A phenylalanine on a loop is the landmark of this site, and the starting binder gathers several side chains around its ring. It belongs to our target, the lasso peptide biosynthesis B2 protein from Sphingomicrobium, possibly represented here by a single domain. The binder is a 74-residue miniprotein. All structures and binding effects described here are computed, and none has been measured.

Target sequence: MRRPPFSVYLEACMALAMARMALLARPSKTHFSASVGGAPASEEQVALIHRTLTAASRRLPFRTLCYEQALAARTMLARRRLSSRLHFGTGKTDGDLTAHVWLTSGERIVVGADEAARHIELARSPEPEA

Starting binder: GEEEEFLESLAEGMAKVIVSLIPDEKEQERQAKKLAKKFIKEIPPLGDSPKEQKKVIKKFVKAVRKVAKKKKEQ

Backbone model:
Amino acid sequence: MRRPPFSVYLEACMALAMARMALLARPSKTHFSASVGGAPASEEQVALIHRTLTAASRRLPFRTLCYEQALAARTMLARRRLSSRLHFGTGKTDGDLTAHVWLTSGERIVVGADEAARHIELARSPEPEA
Amino acid sequence: GEEEEFLESLAEGMAKVIVSLIPDEKEQERQAKKLAKKFIKEIPPLGDSPKEQKKVIKKFVKAVRKVAKKKKEQ
Repeated sequence: MRRPPFSVYLEACMALAMARMALLARPSKTHFSASVGGAPASEEQVALIHRTLTAASRRLPFRTLCYEQALAARTMLARRRLSSRLHFGTGKTDGDLTAHVWLTSGERIVVGADEAARHIELARSPEPEA
Repeated sequence: GEEEEFLESLAEGMAKVIVSLIPDEKEQERQAKKLAKKFIKEIPPLGDSPKEQKKVIKKFVKAVRKVAKKKKEQ
């Protein structure tokens, strides 16, 4: 497993903590529907952000929700002026429908890729204006 | 505004999937309530109070009833 640069790792930890705090500070009427404008992230930027958030989430003293990881990824992308969209879907596990959230930049899935492949998309955040 | 339009879009998408998969109307509504609760759990701001949670559940059930009614009219 390749370690992310320390500064990016700290950024990811802070983004996850801020996502947790934003959820605790409720309510936010735009958090789950908002898109971020910008250029689509490159394959390398996606890999870095995904790898870094994975590493950071394992080291934090609290469990992170799929939604929190998506919000953290959105923050890291936004700081780099890179686009993102939230996606919401359902799938089947043990006879029951499940709920999942994932985040894209352009056509690339940044977080939640494994679950996205097993889910039918129900909604996505709107395309950001230029 | 945007939050209400998003919630309606999500509920409509869910309703189409549920009605296509489940023939029994009572089971459709039961699954709609269960899925609404799962989204509330996965997306806390979606239902950050009992009042908002009830609103989300009602929208999901209402969407299922609407889609099921349209299917019967065809």

That phenylalanine is target F32. It meets E3 and F6 from the binder's first helix, and I43, P45 and L46 from the loop after the second helix. Nearby, the target's strands offer a largely nonpolar surface: binder L10 rests on L122 and A123, I18 on L97, L35 on L97 and A99, and F39 on A99 and L122. At the edge, binder K34 forms a salt bridge with target D96, and binder K38 hydrogen-bonds to the backbone of target L97. Each round mutates the best design so far and is compared with it.

Round 1 makes L10Y and L21I in the first helix, and L35K and K41R in the second. Predicted affinity falls sharply, and the binder has no reliable pose. L21 and K41 only graze the target, whereas L10 and L35 lie on its nonpolar strands. A bulky phenol or a charged amine could be hard to accommodate there, but four simultaneous changes hide the cause.

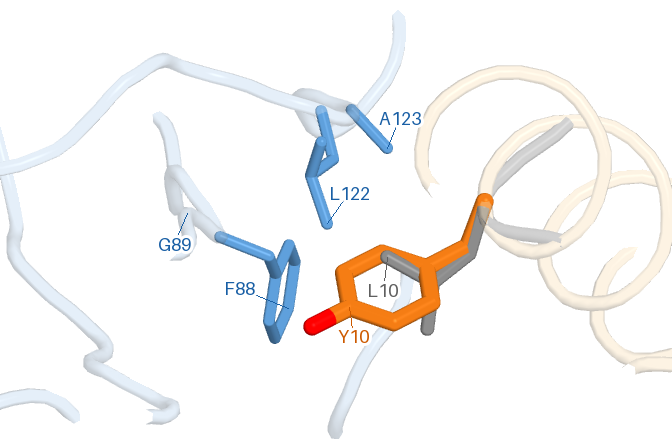
L10Y laid onto the earlier pose near target F88, L122 and A123, with the old side chain gray, the new one orange and target residues blue. Here and below, any dashes link polar atoms that lie close in one sampled model; the text goes by what most predictions agree on, which may be fewer bonds.

Round 2 pairs L35F with F39Y, and the result is a large drop in predicted affinity. Again no pose can be trusted. These second-helix neighbors share target A99, so enlarging one and adding a hydroxyl to the other may crowd the same patch.

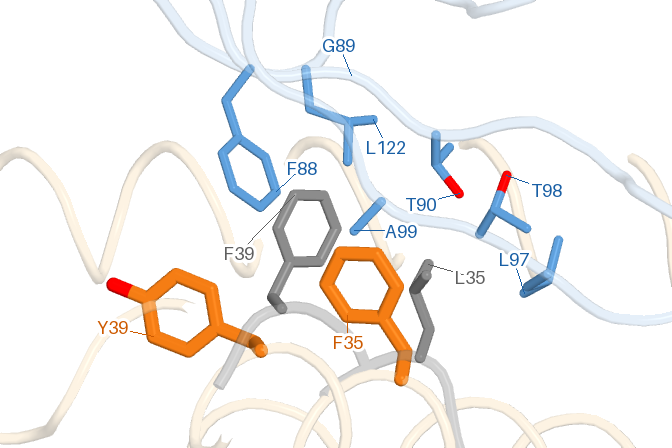
L35F and F39Y beside target F88, L97, A99 and L122.

With L10I, L35M, F39Y and L46F in round 3, predicted affinity falls steeply. The original residues cover the target's strands and F32, and the variant finds no convincing placement. The replacements are all largely hydrophobic, which suggests that shape matters as well as greasiness.

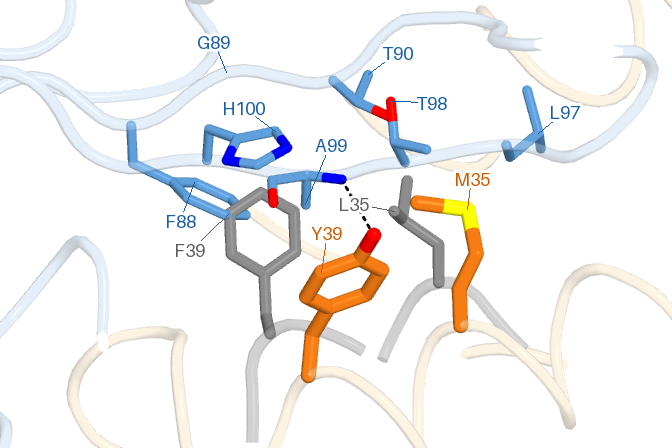
L35M and F39Y near target F88, L97 and A99.

Round 4 tries G13P and Q31Y. Predicted affinity ends up far lower, with the pose uncertain. Binder G13 lightly touches target L122, and binder Q31 brushes target D96 and L97. Proline in mid-helix removes a backbone hydrogen bond and could distort the fold, though the bulky tyrosine may also contribute. The starting design still stands.

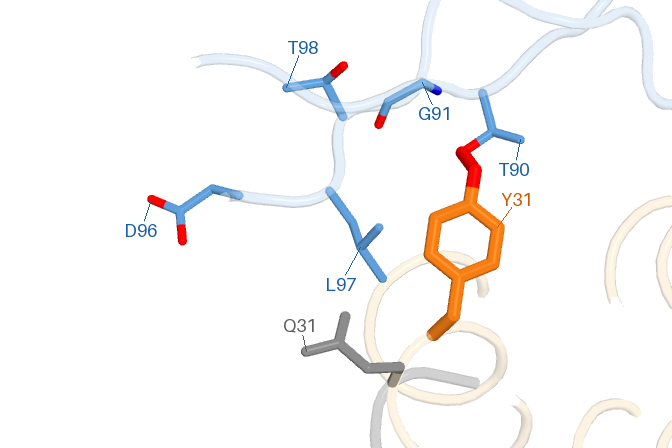
Q31Y near target D96 and L97.

Round 5 makes Q31E alone, and predicted affinity rises. The glutamate only skims target L97 and no longer reaches D96. Elsewhere, binder D48 gains a hydrogen bond to target S28 and binder P45 reaches target T30, while binder E3 and L35 lose touch with target K29 and A99, respectively. The binder may have shifted, but the glutamate's own contacts do not explain the gain. Q31E is carried forward.

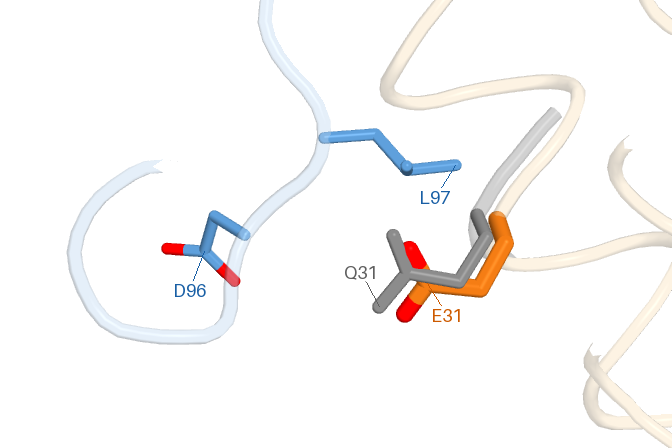
Q31E beside target D96 and L97.

In round 6, E42N and P45Y bring a large fall in predicted affinity. At the end of the second helix, N42 trades packing on target A99 for a hydrogen bond to its backbone. In the loop, P45 nestles among target L23, P27, T30, F32 and Y67, whereas tyrosine meets only H31 and F32. Losing that compact fit plausibly outweighs the new bond, although the mutations are not separated.

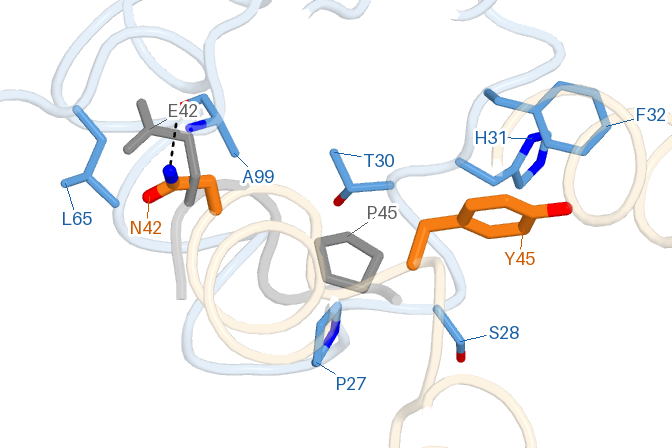
P45Y and E42N with target P27, T30, H31, F32 and A99.

Round 7 tests L10I and L35I. Predicted affinity drops a long way, and no dependable pose emerges. Isoleucine is leucine's isomer, but it branches closer to the backbone and suits helices less well. That difference may matter at binder position 10, over target L122 and A123, at position 35, over target L97, or at both.

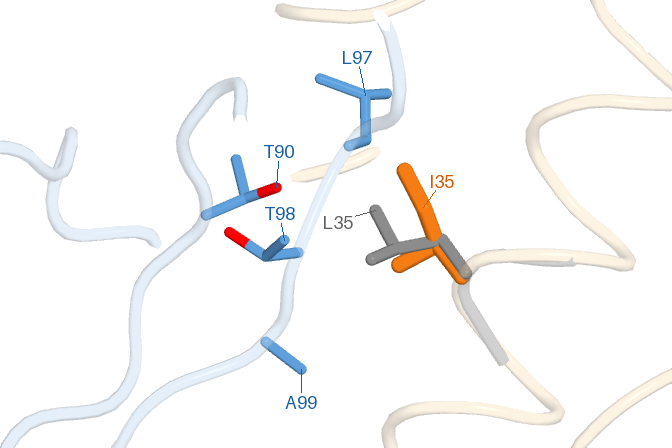
L35I laid onto the earlier pose near target T90, L97 and A99.

Round 8 combines E42I and I43V, and predicted affinity goes up. Where glutamate touches only target A99, I42 packs against C66, A99 and H100. The smaller V43 keeps target Y67 and F88 but gives up V101. Binder V17, L35 and F39 also gain contact with target L122, A99 and F88, respectively. Replacing a charge with a hydrophobe while trimming its neighbor may let the helices seat better. Both mutations join the best design so far.

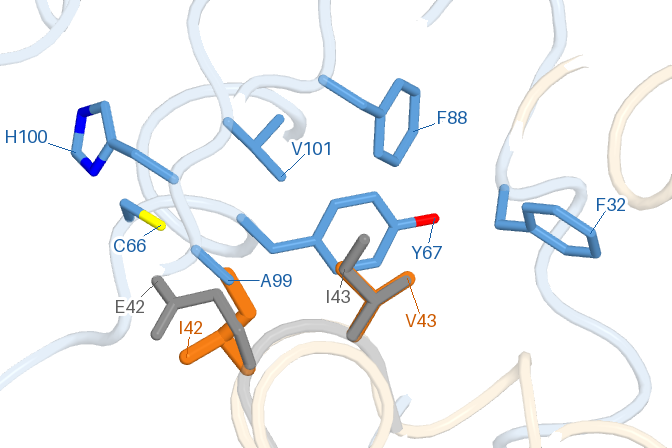
E42I and I43V among target C66, Y67, F88, A99, H100 and V101.

I18V and L46M, in round 9, leave predicted affinity about level. The shorter V18 in the first helix loosens its hold on target L97, while M46 rests on target F32 as leucine does. The pair seems tolerated, or its effects cancel, and it is not kept.

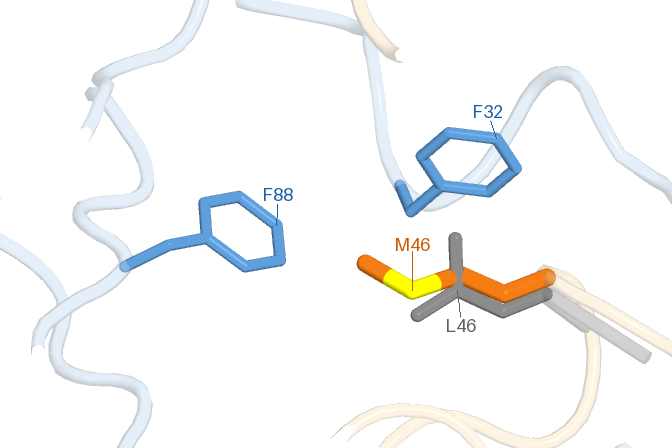
L46M next to target F32 and F88.

Round 10 introduces L21W together with L46M. Predicted affinity rises. Near the end of the first helix, leucine hardly reaches target L97, but tryptophan spreads across G91, K92, L97 and I120. A broad, flat ring suits a strand surface left open by glycine. M46 now touches target F88 as well as F32, and binder L7 also reaches F32. The added coverage is a reasonable explanation, though W21 is not tested alone, and both mutations go forward.

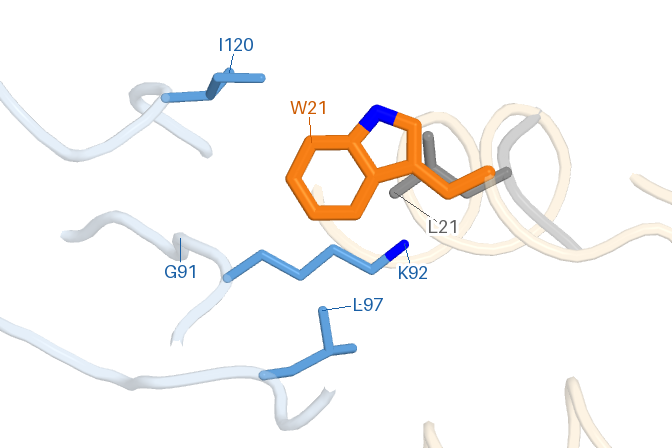
L21W against target G91, K92, L97 and I120.

Round 11 makes E3I, L10I, L35E and K41A, and predicted affinity plunges. No credible pose remains. Isoleucine cannot make the hydrogen bonds that the side chain of binder E3 now offers to the backbone of target T30 and H31, and E35 would put a charge over target L97 and A99. Binder L10 and the peripheral K41 change too, so the blame cannot be assigned.

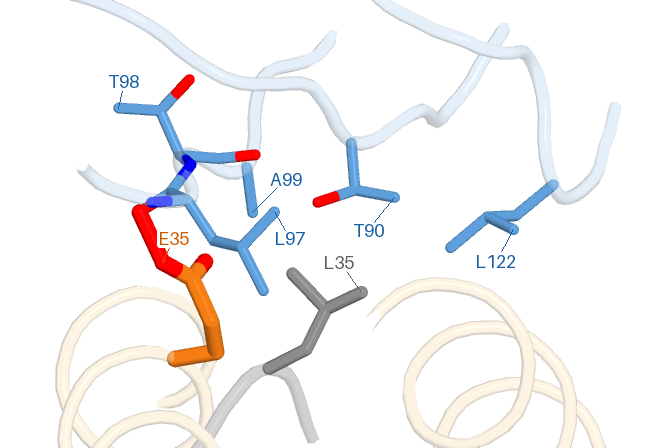
L35E near target L97, A99 and L122.

For E3I with P45S in round 12, predicted affinity is far lower. I3 keeps target F32 but loses K29, T30 and the backbone hydrogen bonds. S45 only brushes target L23, P27, F32 and Y67, against which proline sits snugly. As with tyrosine earlier, the replacement seems a poor substitute for proline's rigid, nonpolar ring, but it again has a companion mutation.

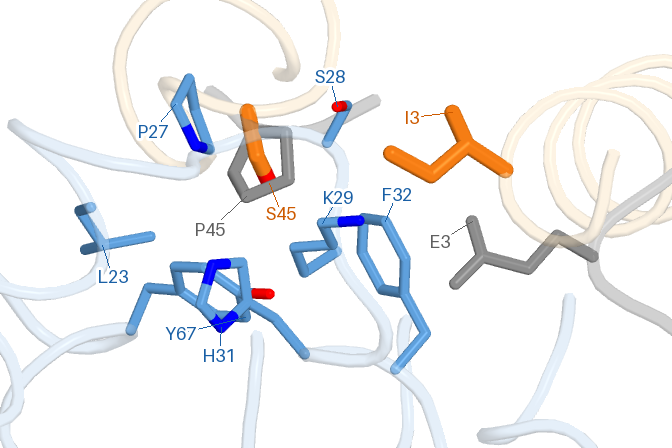
P45S and E3I with target L23, P27, K29, F32 and Y67.

Round 13 makes E2K, E25P, E31Q and D48Q, and predicted affinity climbs. Binder position 2 exchanges packing on target P126 for a salt bridge with E129. The restored Q31 hydrogen-bonds to target D96 and the L97 backbone, and Q48 settles against target P27. P25 makes no lasting contact, though proline often suits the start of a helix. All four remove negative charge, which may help near the target's acidic residues, and all are kept. Note that glutamate is favored at position 31 in round 5, so either the context has changed or the other mutations carry this gain.

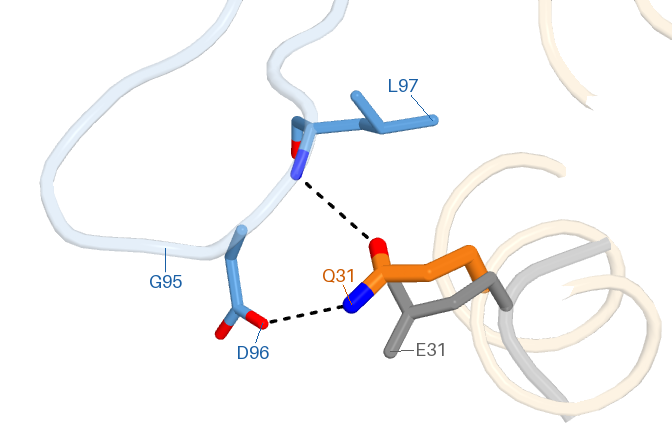
E31Q beside target G95, D96 and L97.

Round 14 tries K34Y and F39L in the second helix. Predicted affinity falls. Y34 lies against target D96 but cannot form the salt bridge, and L39 keeps target A99 while losing F88 and L122. Binder K38 also loses its backbone hydrogen bond. Weaker charge pairing and thinner packing could each account for the decline.

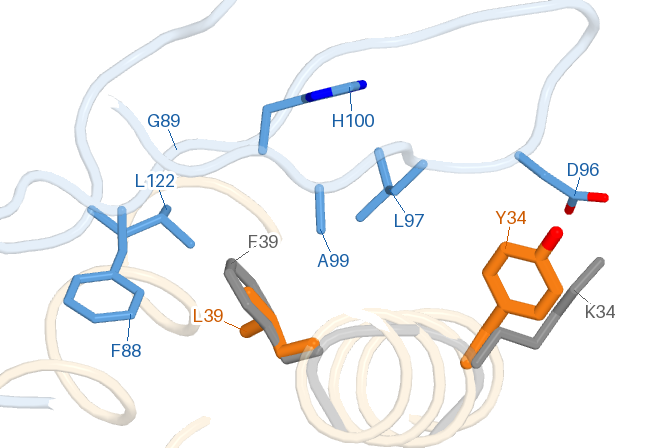
F39L and K34Y with target F88, D96, A99 and L122.

Predicted affinity drops steeply when K41E and V43L are made in round 15. Binder position 41 grazes target L65 with either charge. L43 gives up target F32, keeps Y67 and reaches F88 and V101, while binder M46 loses F88. The larger side chain may displace the loop, or the charge reversal may be costly; the contacts alone do not explain so large a fall.

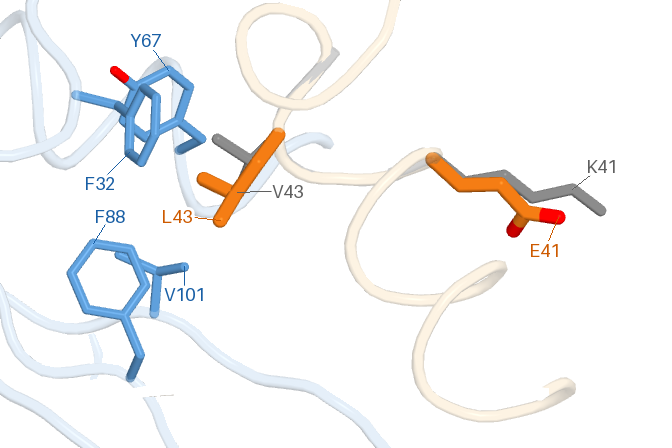
V43L and K41E, with target F32, Y67, F88 and V101.

Round 16 makes the single mutation E3W, and predicted affinity declines. Tryptophan adds target K29 to the existing F32 contact, but binder F6 loses target S33, L7 loses F32, and W21 loses T90. The ring probably nudges the first helix out of place, so one residue's gain costs the others.

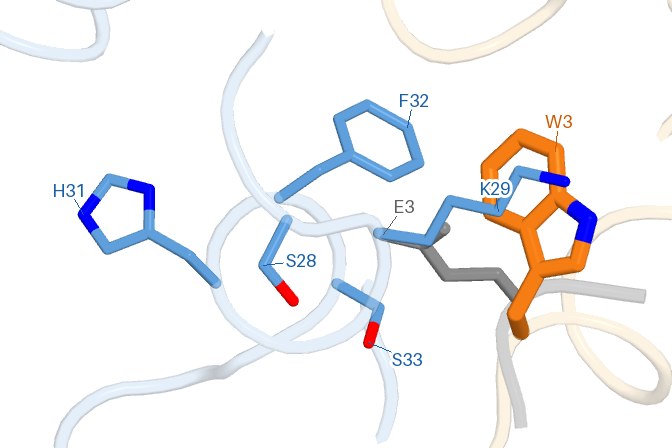
E3W near target K29, H31, F32 and S33.

R30Y, in round 17, leaves predicted affinity essentially unchanged. This second-helix arginine scarcely reaches target D96, and tyrosine makes no persistent contact. The position appears to lie outside the working interface, and the mutation is not kept.

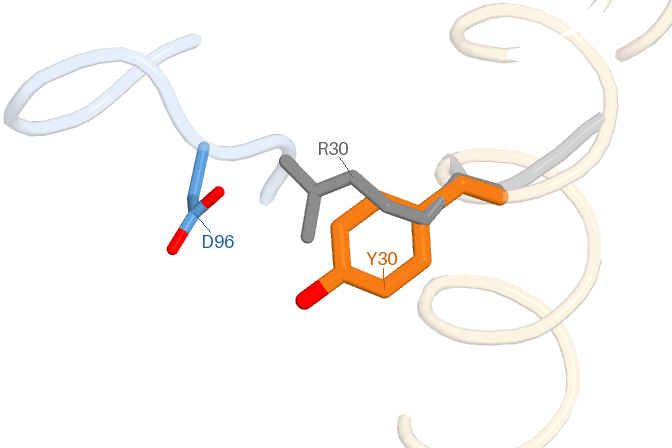
R30Y near target D96.

Round 18 makes F6L and L7Y in the first helix, and predicted affinity goes down. Binder F6 spans target F32, S33, F88, A123 and R124, whereas leucine reaches only F32 and F88. Y7 finds no partner beyond F32, and binder M46 loses both target phenylalanines. Moving the aromatic ring along by one position seems to fill this space less well.

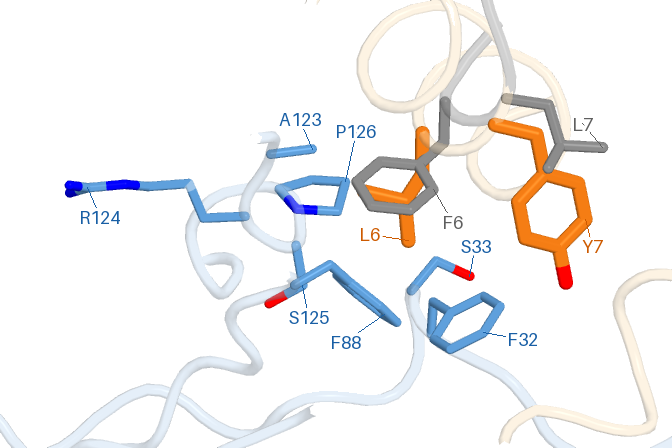
F6L and L7Y among target F32, S33, F88, A123 and R124.

The best design overall is the one from round 13, with predicted affinity far above the start and a confidently modelled interface. It carries E2K, L21W, E25P, E42I, I43V, L46M and D48Q, with position 31 back to glutamine.

Final binder: GKEEEFLESLAEGMAKVIVSWIPDPKEQERQAKKLAKKFIKIVPPMGQSPKEQKKVIKKFVKAVRKVAKKKKEQ

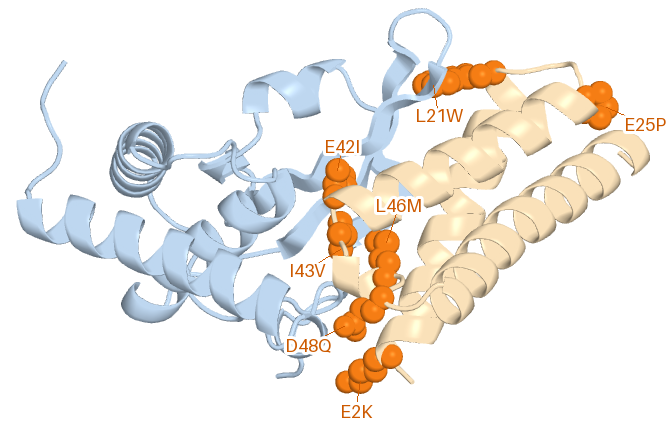
The final complex, with the target pale blue, the binder pale orange and side chains that differ from the start as orange spheres.

For this target, the predictions favor a closely fitted nonpolar interface with polar partners at its rim. Around target F32, F88 and Y67, they favor an aromatic ring at binder position 6, a small valine at 43, proline at 45 and a flexible hydrophobe at 46. Along the target's strands, they favor leucines at binder positions 10 and 35, phenylalanine at 39, isoleucine at 42 and tryptophan at 21. At the rim, the best design places binder K2 by target E129, binder Q31 and K34 by target D96, and binder K38 by the L97 backbone.

The predictions argue against a large hydrophobe at binder position 3, proline inside the first helix, and replacing F6, F39 or P45. Every variant that alters L10 or L35 loses its pose, even with conservative substitutions. Neither leucine is ever changed alone, however, and like most of these preferences, that one is inferred from combinations of mutations.